User: A methionine at the very start of the chain marks this site on the target, a phage tail assembly chaperone-like domain-containing protein.

The target sequence is: MIIDAILKINPDAKVTVVGDDIDTCTITWHDGTAEISKDDIKAQLPSDLAIALTDLRIQRDSLLAETDFYALSDVTMSSDMTTYRQNLRDITTGLDTVEKVNNVTWPTKP

The starting nanobody, numbered sequentially, is: QVQLQESGGGLVQAGGSLRLSCTASGRTFRAYNMGWFRQAPGKEREFVATVSRNGDSTDYADSVKGRFTISRDNAKNTVYLQMNSLKPEDTAVYYCAALEPDYRRGVYQVKYWGQGTQVTVSS

Backbone model:
Amino acid sequence: MIIDAILKINPDAKVTVVGDDIDTCTITWHDGTAEISKDDIKAQLPSDLAIALTDLRIQRDSLLAETDFYALSDVTMSSDMTTYRQNLRDITTGLDTVEKVNNVTWPTKP
Amino acid sequence: QVQLQESGGGLVQAGGSLRLSCTASGRTFRAYNMGWFRQAPGKEREFVATVSRNGDSTDYADSVKGRFTISRDNAKNTVYLQMNSLKPEDTAVYYCAALEPDYRRGVYQVKYWGQGTQVTVSS
């Protein structure tokens, strides 16, 4: 998020941002806030791949959480569920482009 | 996508009142804080008021505090600006805005703008 990058540089910034693409957005600085160049803001932004992987991991963790009761010490987990959970833990393997992340095949819940 | 449409602008004498409405269409209105901004001729667009997603927190520019009230009706996907004790300096195009939530006062990420409605306050 562009605003998050701005606040990392100047936590006291007062600012309005229109648009979510650093190269095309409009930034208005309020109350005497010193302007920060778009180049400096961009240097604080995660890459598109890092953003995509973060979103993927959030979704993966949600799916794992749905099955966490099977991992309790007094529950015997089936081999299919063990494999499903392992495939979820490994979901980011080989995803080195945004296209691969966006087209990932999710394992099927047993 | 959210599309925003303002209404309720017009000509009013100083000391009068107007109520602006902004109706959202499209995807989830409730996901956003809502706000009003205004732009007078020859000036930059400035913050007027904001209301949180569930309506429990509001904020106002100092120039309008005590005279303007922002509210929202999530069942109707509508945000309102009640403007009382209007002054000629309130003359501007008023824009409804959908804002990313969870930022502190003075920090606004505008996701969507309305087309604007003209408010003219005569002396």

How does it sit?

Reply: All structures and binding effects here are computed estimates, untested by experiment. The binder's CDR3 loop pairs with the target strand at V15 and V17 and rests against target I3 and L7. Each trial modifies the parent, the best design so far.

User: Binder N54 in CDR2 has no steady contact, and E100 in CDR3 grazes target M1. Does N54→S with E100→D improve affinity?

Reply: No, predicted affinity falls. Without a reliable pose, the cause is unclear.

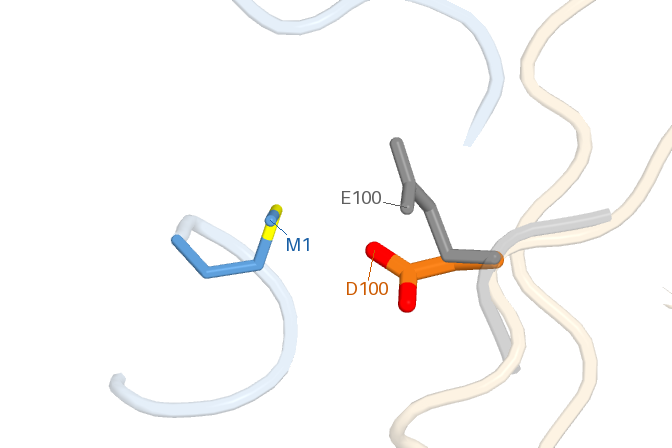
E100→D overlaid near target M1, with the old side chain gray, the new orange and target residues blue. Dashes in these pictures mark polar contacts in a single prediction; only those that persist from model to model count as bonds in the text.

User: Consider T28→F, G106→W and Y108→S. Binder T28 in CDR1 lacks steady contacts. In CDR3, G106 pairs backbones with target V15, and Y108 with V15 and V17 while leaning on T16. Does binding rise, fall or hold?

Reply: Predicted binding falls sharply. The pose is uncertain, possibly because two replacements disturb the paired strand.

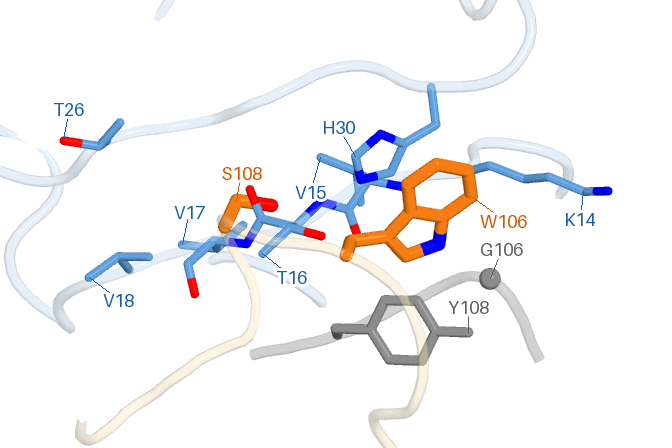
Y108→S and G106→W overlaid along target K14 to V18.

User: Rate Y103→N with Q109→K. Binder Y103 covers target I3 and L7 and hydrogen-bonds to D4. Q109 touches I3 and V17 and bonds to the V17 and G19 backbone.

Reply: Harmful, the prediction suggests. No dependable pose emerges, and either lost side chain could be responsible.

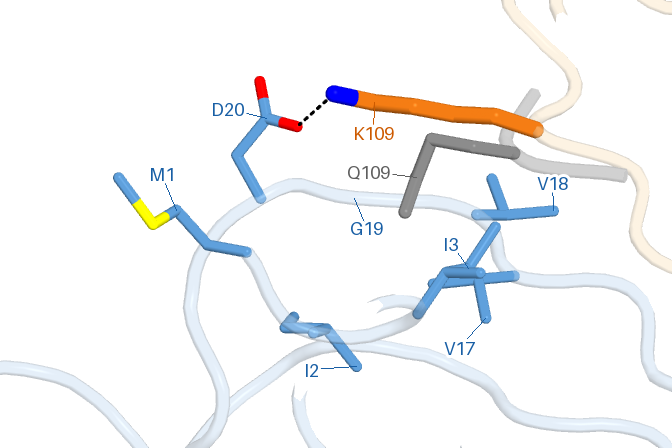
Q109→K beside target I3, V17 and G19.

User: Binder R104 in CDR3 hydrogen-bonds to the backbone of target P11, D12 and A13. Do R104→E, G106→R and Y108→F, the latter two on the paired strand, strengthen binding?

Reply: No, modelled binding weakens and the pose is unsettled. Glutamate cannot donate arginine's hydrogen bonds, which may contribute.

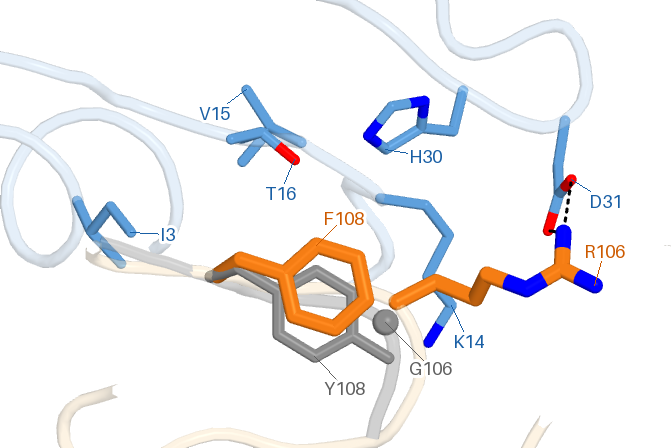
Y108→F and G106→R near target K14, V15 and T16.

User: Consider G106→M with V107→N. Binder G106 pairs with target V15, and V107 rests on I3 and L7. Which way does binding move?

Reply: Far down, in a prediction with no trustworthy pose. Polar asparagine plausibly suits that greasy patch poorly, though methionine may share the blame.

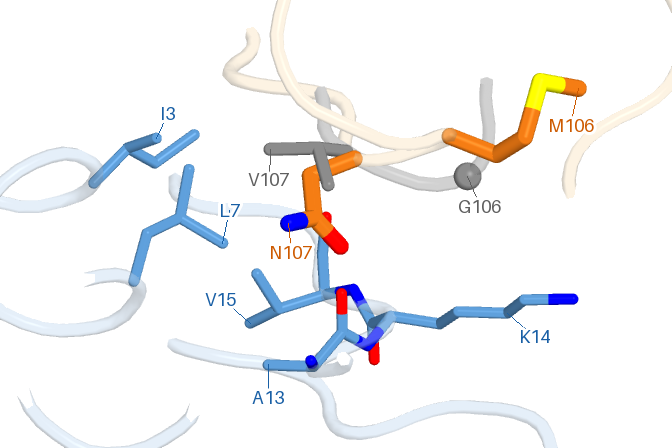
V107→N and G106→M overlaid near target I3, L7 and V15.

User: Rate E100→V, at the binder position grazing target M1.

Reply: Strongly beneficial by prediction, and it becomes the parent. Valine settles against M1, while CDR1 gains contacts: R27 with target L63 and W106, and T28 with Q59. A nonpolar side chain probably suits methionine better than an acid does.

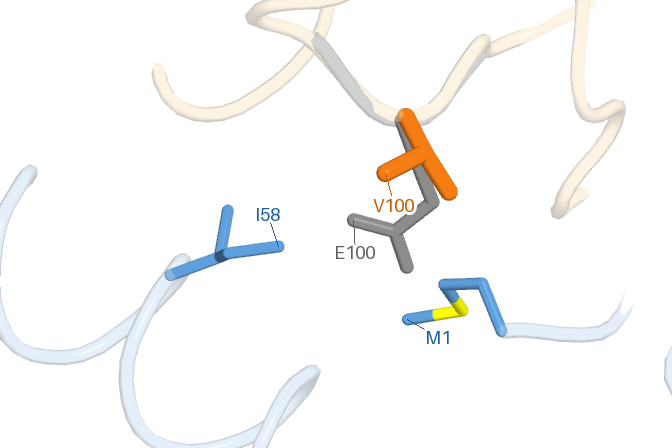
E100→V near target M1 and I58, with the old binder overlaid on the new pose.

User: Binder T28 now touches target Q59 and L63, and Y103 lies over I3, D4 and L7. Is T28→F with Y103→R a gain in affinity?

Reply: No, predicted affinity is about unchanged, so the parent stays. F28 reaches target W106, but CDR1 loses other contacts. R103 has no steady partner, while binder R104 takes over at D4 and L7. Gains and losses may cancel.

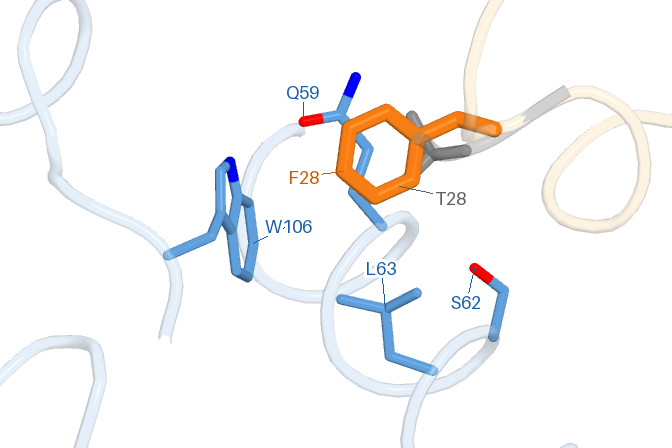
T28→F beside target Q59, L63 and W106.

User: Consider D102→K, G106→W and Y108→S. Binder D102 in CDR3 has no steady partner, and the others pair with the target strand. What happens to binding?

Reply: It is expected to drop steeply. The pose is unreliable, and no single replacement can be blamed yet.

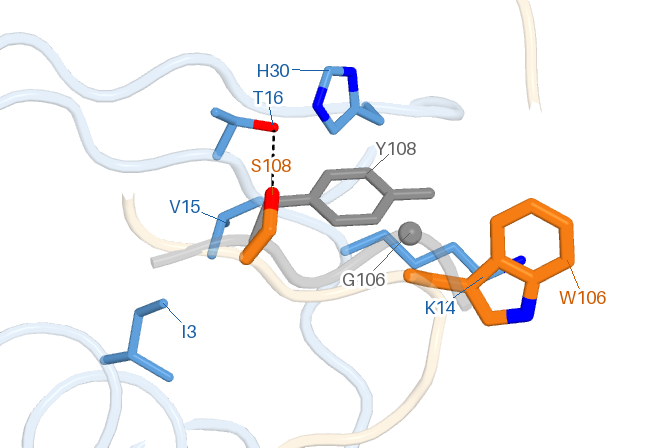
Y108→S and G106→W near target K14, V15 and T16.

User: Rate Y108→S alone, where the binder's tyrosine pairs with target V15 and V17 and leans on T16.

Reply: Very harmful, as modelled, with no convincing pose. Serine has the same backbone groups, so the strand probably also needs a larger side chain across T16. This could explain the earlier losses involving serine here.

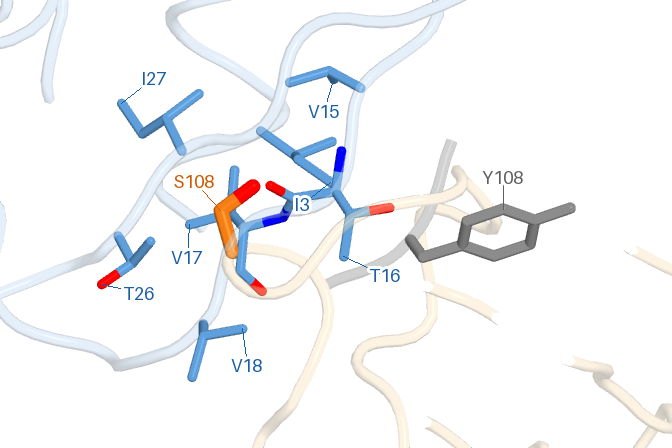
Y108→S overlaid beside target V15, T16 and V17.

User: Does affinity improve when Y108→S, over target T16, is joined by D102→K, which has no steady contact to lose?

Reply: No, computed affinity is again far lower. The pose remains uncertain, and lysine apparently offers no rescue.

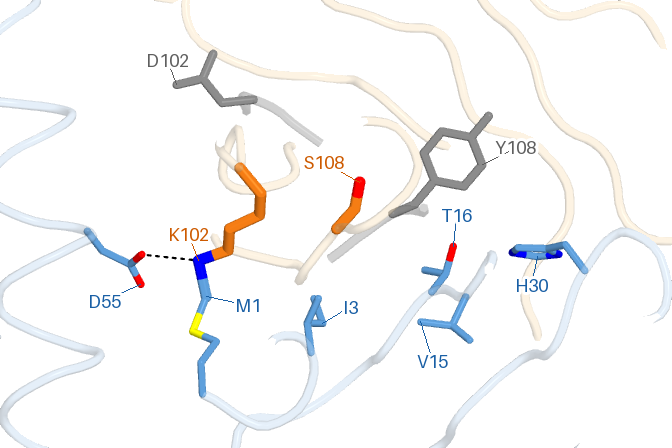
Y108→S and D102→K near target M1, I3 and T16.

User: Consider D102→K, Y103→R and G106→W. Binder D102 is unpartnered, Y103 covers target I3, D4 and L7, and G106 pairs with V15. Is binding raised, lowered or preserved?

Reply: Lowered, by prediction. K102 only brushes D4, and R103 loses the tyrosine's contacts. The binder's W106 keeps the V15 bond and meets target K14, so bulk here can coexist with strand pairing.

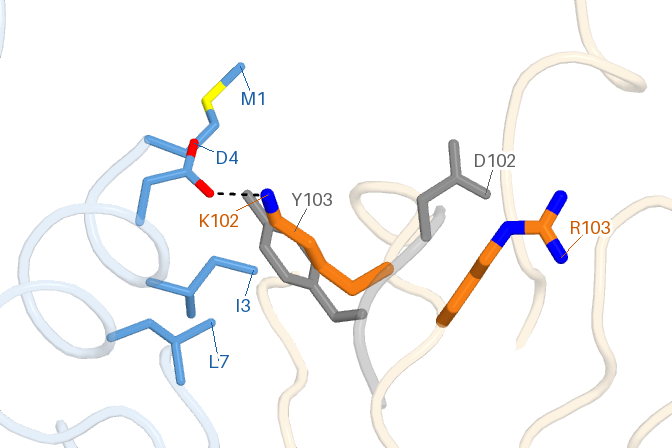
Y103→R and D102→K near target I3, D4 and L7.

User: Rate A31→I. This CDR1 alanine touches target I58, and its backbone bonds to S62.

Reply: Severely harmful, the model suggests, leaving no reliable pose. Branched isoleucine probably needs more room than this helix allows.

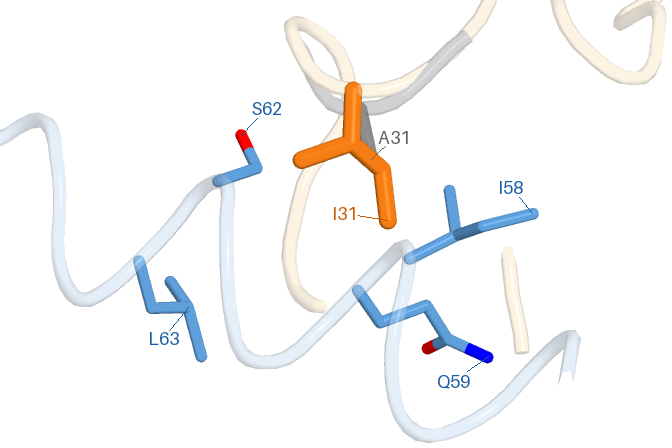
A31→I overlaid beside target I58, Q59 and S62.

User: Do Y103→R and G106→W improve affinity on their own, replacing the residues at target I3, D4 and L7 and at V15?

Reply: No, predicted affinity declines. R103 is again unengaged, and binder W106 meets target K14. Binder R104 trades its P11 and D12 bonds for a salt bridge to D4, but binder D102 also nears that acid. Repulsion may contribute, though the version with K102 loses too.

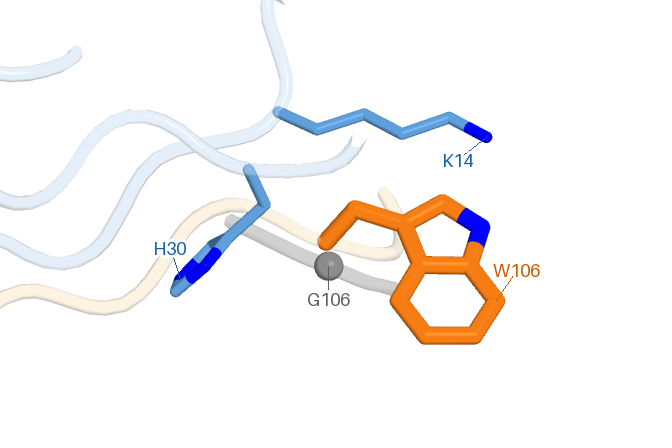
G106→W near target K14 and H30.

User: Consider T28→F with V100→M. Binder T28 contacts target Q59 and L63, and V100 rests on M1. How does binding respond?

Reply: Predicted binding rises, making this the parent. F28 touches target Q59, L63 and W106, M100 spans M1 and I58, and binder Q109 also reaches M1. Broader nonpolar contact likely outweighs the lost bond to S62 and R27's lost contact with target W106, though neither replacement is isolated.

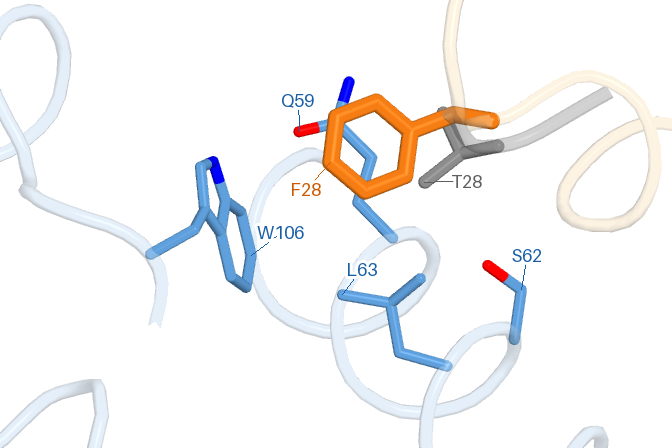
T28→F among target Q59, S62, L63 and W106.

User: Rate R104→K, Y108→R and Y112→N. Binder R104 bonds to the backbone from target P11 to A13, Y108 covers T16, and Y112 in CDR3 skims D55 and Q59.

Reply: Beneficial as predicted, and all three carry forward. R108 preserves the strand pairing and T16 contact while adding hydrogen bonds to target T16 and H30. K104 only grazes K14, N112 has no steady partner, and M100 leaves I58, but binder R105 gains a backbone bond to K14. Arginine's length and polar tip plausibly help, though the credit is shared.

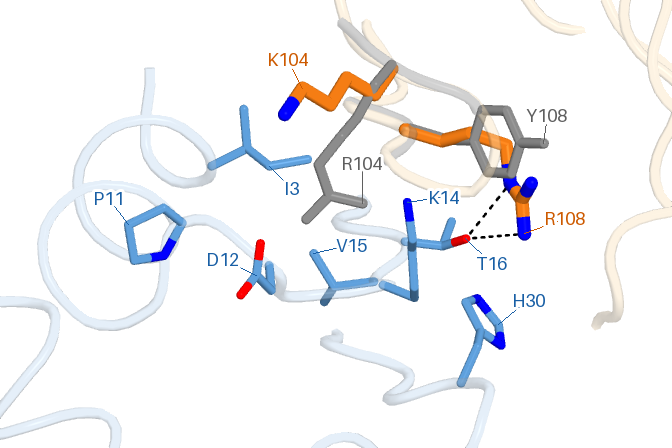
Y108→R and R104→K near target D12, K14, T16 and H30.

User: Binder R30 in CDR1 touches target E66, Y32 hydrogen-bonds to D55 and Q59, and both Y32 and CDR3's P101 contact I58. Do R30→E, Y32→T and P101→V raise affinity?

Reply: No, modelled affinity falls heavily, without a credible pose. Glutamate may repel E66, and threonine may be too short to make the tyrosine's bonds.

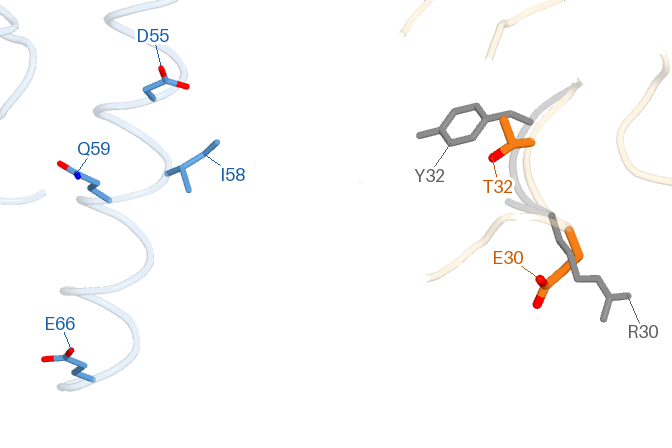
Y32→T and R30→E near target D55, I58, Q59 and E66.

User: Which design is best overall?

Reply: The one carrying T28→F, E100→M, R104→K, Y108→R and Y112→N, with a confident modelled interface and far better predicted binding than the start.

Its sequence is: QVQLQESGGGLVQAGGSLRLSCTASGRFFRAYNMGWFRQAPGKEREFVATVSRNGDSTDYADSVKGRFTISRDNAKNTVYLQMNSLKPEDTAVYYCAALMPDYKRGVRQVKNWGQGTQVTVSS

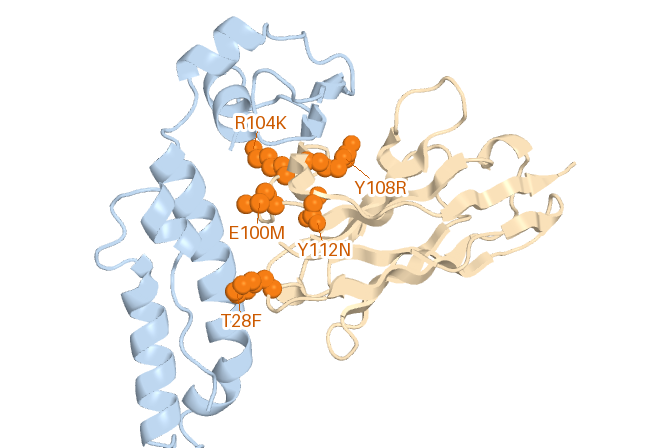
The whole final complex, with the target pale blue, the binder pale orange and changed side chains as orange spheres.

User: What does this target want from a binder?

Reply: The predictions favor binder residues 106 to 110 pairing with target V15 and V17, with a large side chain at 108 over T16. They favor nonpolar residues at 100 against target M1 and at 107 against I3 and L7, with Y103 and Q109 retained alongside.

On the helical side, the favored design has small A31 beside target I58, Y32 bonding to D55 and Q59, R30 near E66, and aromatic F28 against target L63 and W106.

The clearest things to avoid are serine at binder 108, isoleucine at 31 and an acid at 100. Replacing G106, V107 or Y32 also accompanies predicted losses, but only in combination with other replacements.